# Antibody Fv variants against a Thermaceae cupin

The target was the Cupin 2 conserved barrel domain protein from Thermaceae.

Target sequence: MKLHLIRLCKAQGEARFPGVEGFRAYYLQKPEDVHEPRMYLVLEGEVVVDLPEGNYLHLRRGEAAYLPAEHKITPIDPSVVAVWKP

Starting Fv, with heavy (H:) and light (L:) chains each numbered sequentially: VH: EVQLVQSGAEVKKPGESLKISCKGSGYDFTSYWIGWVRQMPGKGLEWMGDIVPKLSKAFYSEKFKVQVTISADKSISTAYLQWSSLKASDTAMYYCARLGEIPSRFFDYWGQGTLVTVSS VL: DIVMTQTPLSLSVTPGQPASISCRSSQSLTYNDILRYLHWYLQKPGQSPQLLIYEGSNRFEGVPDRFSGSGSGTDFTLKISRVEAEDVGVYYCMQGLQTPLTFGQGTKVEIK

In silico complex, binder last:
Amino acid sequence: MKLHLIRLCKAQGEARFPGVEGFRAYYLQKPEDVHEPRMYLVLEGEVVVDLPEGNYLHLRRGEAAYLPAEHKITPIDPSVVAVWKP
Amino acid sequence: EVQLVQSGAEVKKPGESLKISCKGSGYDFTSYWIGWVRQMPGKGLEWMGDIVPKLSKAFYSEKFKVQVTISADKSISTAYLQWSSLKASDTAMYYCARLGEIPSRFFDYWGQGTLVTVSS
Amino acid sequence: DIVMTQTPLSLSVTPGQPASISCRSSQSLTYNDILRYLHWYLQKPGQSPQLLIYEGSNRFEGVPDRFSGSGSGTDFTLKISRVEAEDVGVYYCMQGLQTPLTFGQGTKVEIK
């Protein structure tokens, strides 16, 4: 099965493969507080992640990061993000 | 032509407030972050924090977190650095600089600097 | 915080001779030879800093080719193949890997 993740996310909010757990792509339009570890890849747009002690991580198209539990991800622009649960 | 133009030099007394400005032109202001860098007399460069103009969201170096407020008004392409109560130790040159478009965080264009002198 | 250490802190150079400035970080600024989070600036007397080299070795636009950057891991070098009078000033390295963004102490380059 082949999916165009960006088009699906923009049209319906998210994309998943049947039977594939722990992976999805989604359209990030509002800040999210996340309480579990995640690996992100920015497919379109850009985001900033709040980290402890006022630190941050800025992710643009093509950039990926593994983040520990307890982070906040904010779209600077409406973004398409692939996410894995480790 | 990318330009960052800062407000003029300031002479202040301890306890006074101050807001200095950095106006960007020649580019899409909201597509780039603006950082603030301090240089104390005869010293090196210190990163103070950044502003994300699209979000009006500032990030601070822990050293400066409670000392200054960083903000932006995207409608006039301007970033600000402000103190509610200046100290003599705030005497320094303050630069604004644009964070570059490429994945690494670097300052590609700099303002001319604003000299702030705080003395009785 | 990532500590950036420059050597030497001061350098006096005969015009036309090469100069070399070292920058060492307290942790690796590279994933490999492709991703390098180390940048170089020059602050000429009485002026704002200006970007010279980004991502270890890329010259910013308008920067003469006598400036070159190299290095990986924790050790980086800025070289000036032939120092000219206009190259006088303080050179700073900076890491862009993580916040807080941190600079080296600076290396003052003078003509003797």

All structures and binding outcomes were computed predictions, and none had experimental support.

## Variant 1: H:Trp33 to Phe

Replacement of H:Trp33 with Phe in CDR-H1 was predicted to strengthen binding. Phenylalanine packed against the same target residues as tryptophan: Val48, Tyr56, His58 and Ile76. Elsewhere, H:Trp47 lost contact with target Tyr56, and H:Arg105 lost its hydrogen bond to target His58. The smaller ring may have fitted this largely nonpolar patch more easily, although the contacts alone did not explain the gain. This variant became the baseline.

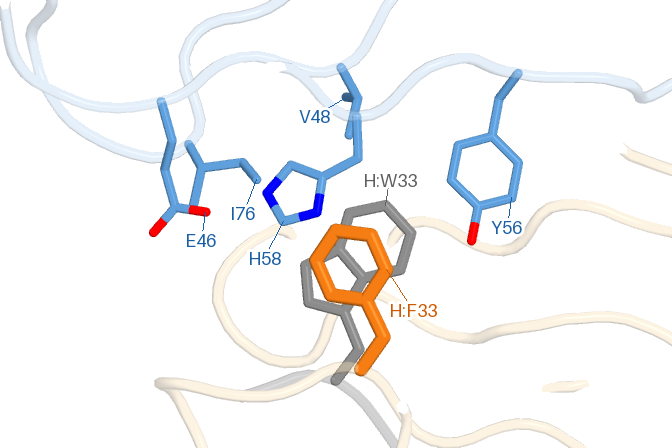
H:Trp33 to Phe, with the old side chain in gray, the new one in orange, and target Glu46, Val48, Tyr56, His58 and Ile76 in blue. These views use one predicted model apiece and draw its polar contacts as dashes; the text follows the consensus of the predictions, so the two can differ.

## Variant 2: H:Leu55 to Asp and H:Ile102 to His

Together, H:Leu55 to Asp in CDR-H2 and H:Ile102 to His in CDR-H3 were predicted to be severely damaging. In the baseline, the leucine lay against target Thr74 and Ile76, and the isoleucine against target Arg60. The variant could not be placed reliably on the target. A carboxylate beside nonpolar side chains would be costly to desolvate, but neither replacement was tested alone, and both were dropped.

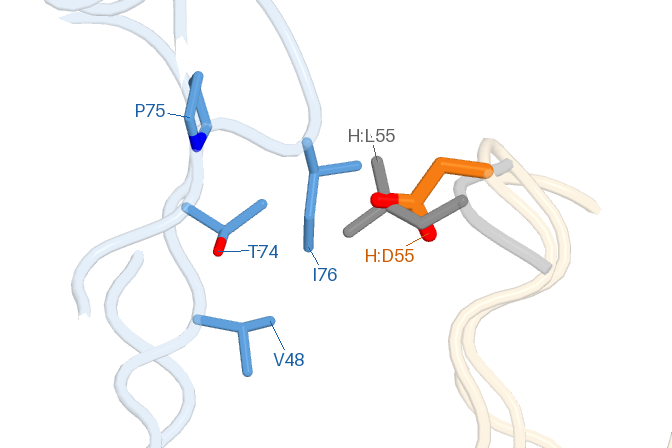
H:Leu55 to Asp, with target Val48, Thr74, Pro75 and Ile76.

## Variant 3: H:Lys54 to Val

H:Lys54 to Val in CDR-H2 was predicted to weaken binding. Valine preserved the packing against target Ile76 but could not replace the lysine's salt bridge to target Asp77. L:Thr99 also lost its hydrogen bond to the backbone of target Tyr56, while H:Pro103 gained contact with target Glu63. The missing charge pair was the likeliest cause, and lysine was retained.

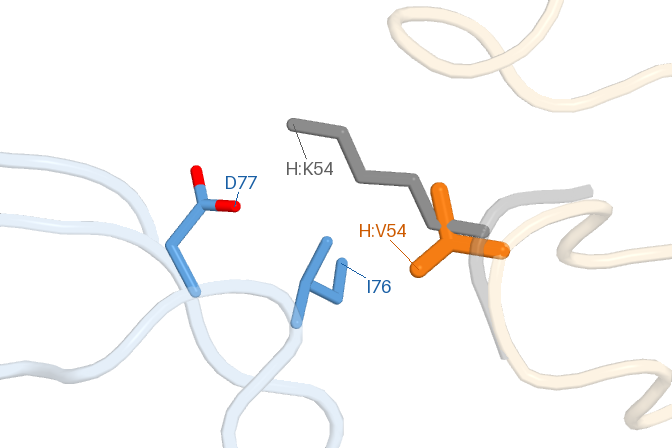
H:Lys54 to Val, beside target Ile76 and Asp77.

## Variant 4: H:Phe33 to Leu

H:Phe33 to Leu was predicted to be tolerated, leaving binding about level with the baseline. Leucine kept the contact with target Tyr56 but not those with Val48, His58 and Ile76, and H:Leu55 lost contact with target Thr74. An aromatic ring thus seemed dispensable here, and the breadth of packing was a poor guide to the outcome. The baseline kept phenylalanine.

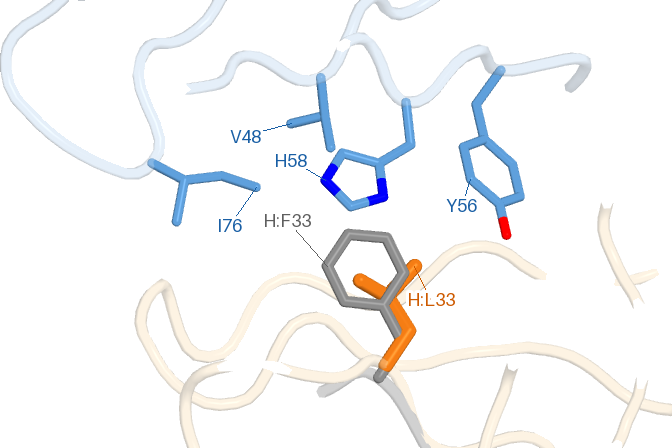
H:Phe33 to Leu, with target Val48, Tyr56, His58 and Ile76.

## Variant 5: H:Ser31 to Gly

H:Ser31 to Gly in CDR-H1 was expected neither to help nor to hurt. Neither residue made a persistent contact with the target, so removing the serine side chain probably took nothing from the interface. The replacement was not carried forward.

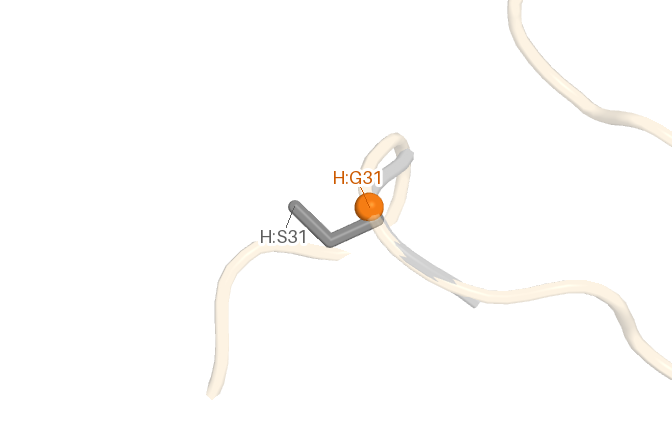
H:Ser31 to Gly, with no target residue near enough to be drawn.

## Variant 6: H:Phe59 to Ile

In CDR-H2, H:Phe59 to Ile was predicted to diminish binding. The phenyl ring had spanned Val48, Asp50 and Tyr56 on the target's strands, whereas isoleucine reached only Tyr56. L:Thr99 also exchanged its hydrogen bond to the backbone of target Tyr56 for a backbone hydrogen bond with target Asn55. A flat ring probably covered this surface better than a shorter, branched side chain. Phenylalanine stayed.

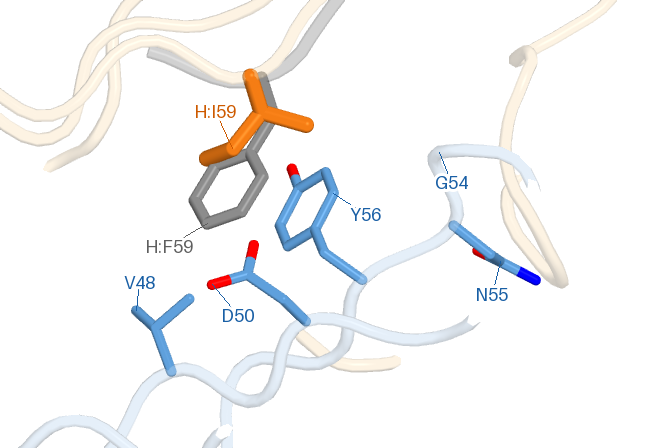
H:Phe59 to Ile, with target Val48, Asp50, Gly54, Asn55 and Tyr56.

## Variant 7: H:Phe59 to Ser and H:Ile102 to Pro

Combining H:Phe59 to Ser with H:Ile102 to Pro was predicted to weaken binding greatly. No dependable model of the complex emerged. Serine was presumably too small to replace the ring against target Val48, Asp50 and Tyr56, in keeping with the isoleucine result. Proline, which restricts the backbone and lacks an amide hydrogen, may also have disturbed CDR-H3 beside target Arg60. The effects could not be separated, and neither replacement was kept.

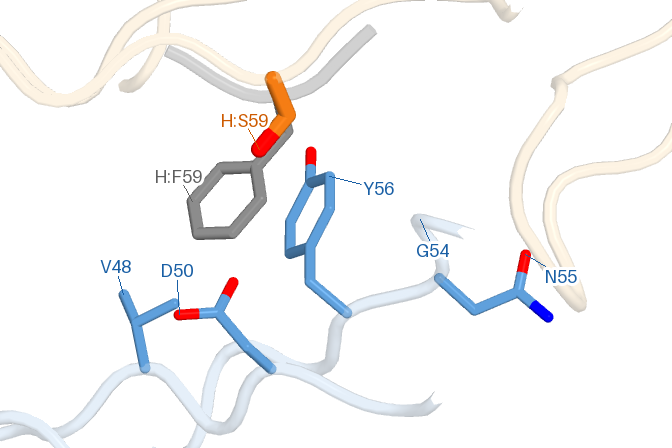
H:Phe59 to Ser, near target Val48, Asp50, Gly54, Asn55 and Tyr56.

## Variant 8: H:Lys54 to His and L:Pro100 to Asn

H:Lys54 to His, paired with L:Pro100 to Asn in CDR-L3, was expected to hurt binding. Histidine packed against target Ile76 and hydrogen-bonded to its backbone, but the salt bridge to target Asp77 disappeared. L:Pro100 had grazed target Asn55, and its replacement made no lasting contact. H:Asp50 also lost its packing with target Tyr56, and L:Thr99 its hydrogen bond to target Asn55.

Histidine is mostly uncharged at neutral pH, so the result agreed with a preference for positive charge at H:54, although the light-chain replacement may have contributed. The baseline was unchanged.

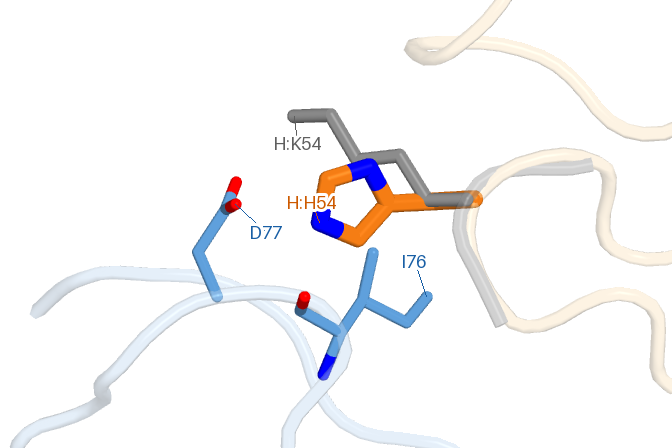
H:Lys54 to His, beside target Ile76 and Asp77.

## Variant 9: L:Thr99 to Leu

L:Thr99 to Leu in CDR-L3 was predicted to be roughly neutral. Threonine had packed against target Asn55 and Tyr56, with hydrogen bonds to Asn55 and the Tyr56 backbone. Leucine retained only the packing. Either those bonds contributed little, or the larger nonpolar surface made up for them. Threonine remained in the baseline.

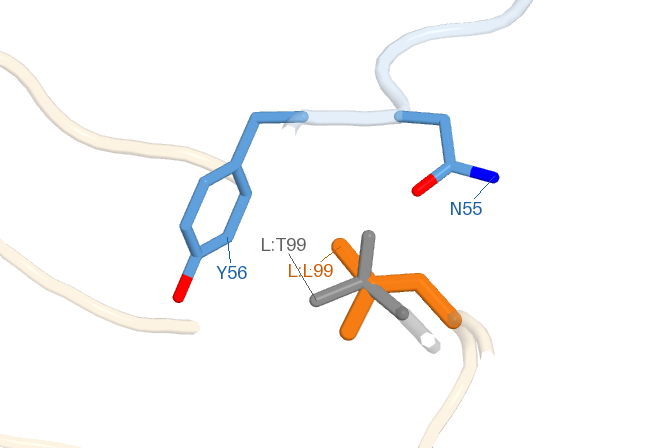
L:Thr99 to Leu, with target Asn55 and Tyr56.

## Variant 10: L:Thr99 to Arg

At the same position, L:Thr99 to Arg was predicted to be highly damaging. The Fv had no reliable placement, so the fate of the contacts with target Asn55 and Tyr56 could not be read. Because leucine had been tolerated, loss of the threonine hydroxyl was an unlikely explanation by itself. More plausibly, the site could not accommodate arginine's length or charge. The variant was set aside.

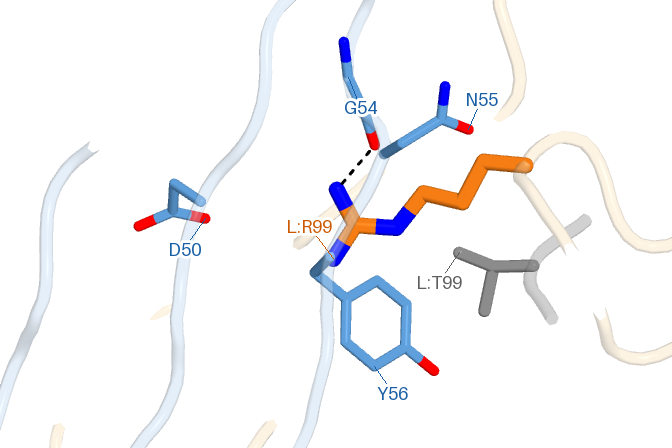
L:Thr99 to Arg, with target Asp50, Gly54, Asn55 and Tyr56.

## Variant 11: H:Ile102 to Ser

H:Ile102 to Ser in CDR-H3 was predicted to boost binding. Where isoleucine had rested against target Arg60, serine formed a backbone hydrogen bond to it. That bond did not require serine, since isoleucine had made it in the starting design. A small polar side chain may simply have let the loop settle more readily beside the charged arginine. H:Ser102 joined H:Phe33 in the baseline.

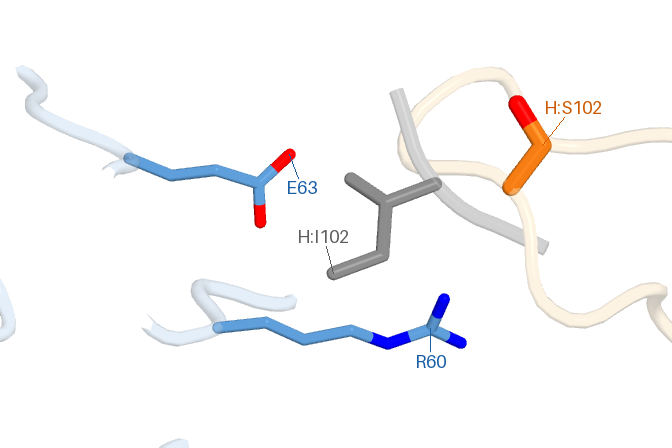
H:Ile102 to Ser, near target Arg60 and Glu63.

## Variant 12: H:Asp50 to Leu and H:Leu55 to Val

The CDR-H2 replacements H:Asp50 to Leu and H:Leu55 to Val were together predicted to diminish binding. Leucine at H:50 still lay against target Tyr56 but could not reproduce the aspartate's hydrogen bond to it. Valine at H:55 maintained contact with target Ile76, while H:Lys57 came close to the like-charged target Lys72. Both the lost bond and the repulsion could have mattered, and neither replacement was adopted.

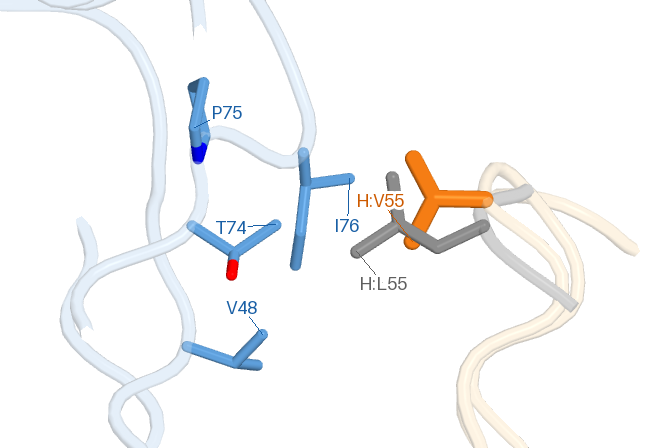
H:Leu55 to Val, with target Val48, Thr74, Pro75 and Ile76.

## Variant 13: H:Phe33 to Ser and H:Arg105 to Lys

H:Phe33 to Ser, made alongside H:Arg105 to Lys in CDR-H3, was expected to hurt binding substantially. Phenylalanine had covered target Val48, Tyr56, His58 and Ile76, but serine only brushed His58. Lysine packed against target Tyr56, where arginine had made glancing contacts with Tyr56, Leu57 and His58, and H:Leu55 gained contact with target Val48. Loss of hydrophobic bulk at H:33, which leucine had preserved, was a plausible cause but was not isolated. Both replacements were discarded.

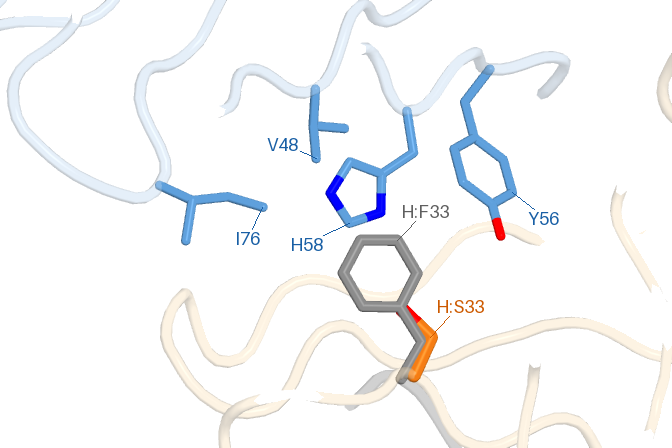
H:Phe33 to Ser, with target Val48, Tyr56, His58 and Ile76.

## Variant 14: H:Arg105 to Pro and H:Phe106 to Val

The adjacent CDR-H3 replacements H:Arg105 to Pro and H:Phe106 to Val were predicted to be advantageous. Proline gave up the arginine's marginal contacts with target Tyr56, Leu57 and His58, and neither residue at H:106 engaged the target consistently. H:Phe33 also lost contact with target Val48. The contacts therefore did not explain the improvement, which may have come from a change in loop shape or rigidity. The two replacements entered the baseline as a pair.

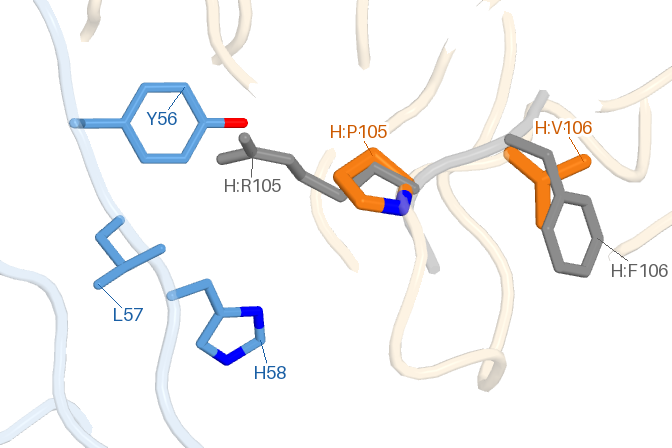
H:Arg105 to Pro and H:Phe106 to Val, with target Tyr56, Leu57 and His58.

## Variant 15: H:Leu55 to Tyr

H:Leu55 to Tyr was predicted to weaken binding sharply. Leucine had fitted against both Thr74 and Ile76 of the target, whereas tyrosine contacted only Thr74. The long, rigid phenol may have been unable to sit close to Ile76, where the target's strand gave way to a loop. This modest change in contacts did not fully account for so large an effect. Leucine was retained.

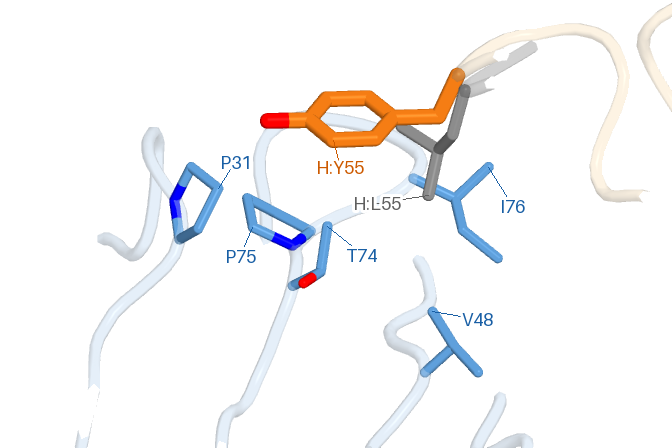
H:Leu55 to Tyr, with target Pro31, Val48, Thr74, Pro75 and Ile76.

## Variant 16: H:Pro103 to His

H:Pro103 to His in CDR-H3 was predicted to strengthen binding. Proline had only skimmed target Arg60 and Glu63, while histidine packed against Glu63 and hydrogen-bonded to it. Unlike proline, histidine can donate a hydrogen bond to a carboxylate, and this added polar contact probably underlay the gain. The replacement was carried into the baseline.

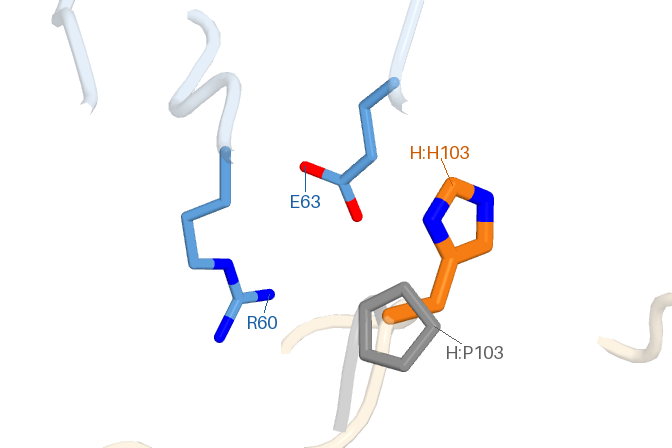
H:Pro103 to His, beside target Arg60 and Glu63.

## Variant 17: H:Asp50 to Asn

H:Asp50 to Asn was predicted to be damaging. Asparagine kept the hydrogen bond to target Tyr56 but no longer packed against it. In CDR-H3, H:Glu101 lost its backbone hydrogen bond to target Arg60, and H:His103 lost both its bond and its packing with target Glu63. A carboxylate generally accepts hydrogen bonds more strongly than an amide, so aspartate may have held the Fv in a position that also suited CDR-H3. Aspartate was kept.

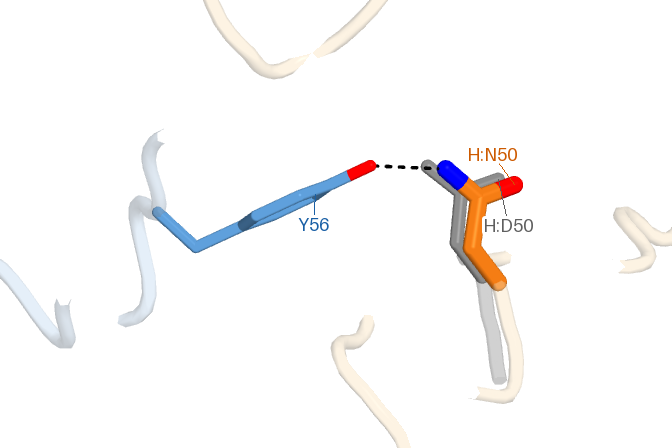
H:Asp50 to Asn, with target Tyr56.

## Combined replacements at H:33, H:102, H:103, H:105 and H:106

The best design overall was variant 16, which carried H:Trp33 to Phe, H:Ile102 to Ser, H:Pro103 to His, H:Arg105 to Pro and H:Phe106 to Val. It was predicted to bind far better than the starting Fv, and its interface was modelled with confidence.

Final sequence: VH: EVQLVQSGAEVKKPGESLKISCKGSGYDFTSYFIGWVRQMPGKGLEWMGDIVPKLSKAFYSEKFKVQVTISADKSISTAYLQWSSLKASDTAMYYCARLGESHSPVFDYWGQGTLVTVSS VL: DIVMTQTPLSLSVTPGQPASISCRSSQSLTYNDILRYLHWYLQKPGQSPQLLIYEGSNRFEGVPDRFSGSGSGTDFTLKISRVEAEDVGVYYCMQGLQTPLTFGQGTKVEIK

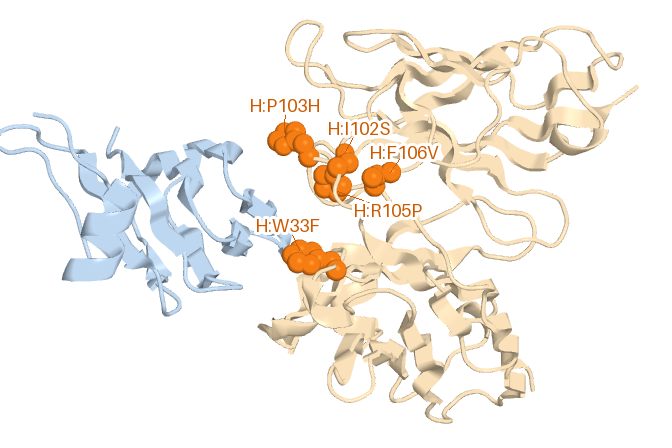
The whole final complex, with the target in pale blue, the binder in pale orange and the side chains that differ from the start as orange spheres.

The predictions favored hydrophobic coverage of target Val48, Tyr56, His58 and Ile76. Phenylalanine suited H:33 better than tryptophan, with leucine an acceptable alternative, and suited H:59 better than isoleucine. H:Val52 and H:Leu55 completed the packing around target Ile76. At L:99, either threonine or leucine served against target Asn55 and Tyr56.

Around this patch, the predictions favored matched polar partners: aspartate at H:50 for target Tyr56, lysine at H:54 for target Asp77, and histidine at H:103 for target Glu63. H:Lys57 paired with target Asp50 but was never varied. CDR-H3 did best with a small serine at H:102, whose backbone joined that of H:Glu101 in bonding to target Arg60, and with proline and valine together at H:105 and H:106.

The single replacements argued against tyrosine at H:55, arginine at L:99 and removal of the charge at H:50 or H:54. Small polar residues at H:33, H:55 or H:59, and histidine or proline at H:102, also appeared best avoided, although that evidence came only from paired replacements.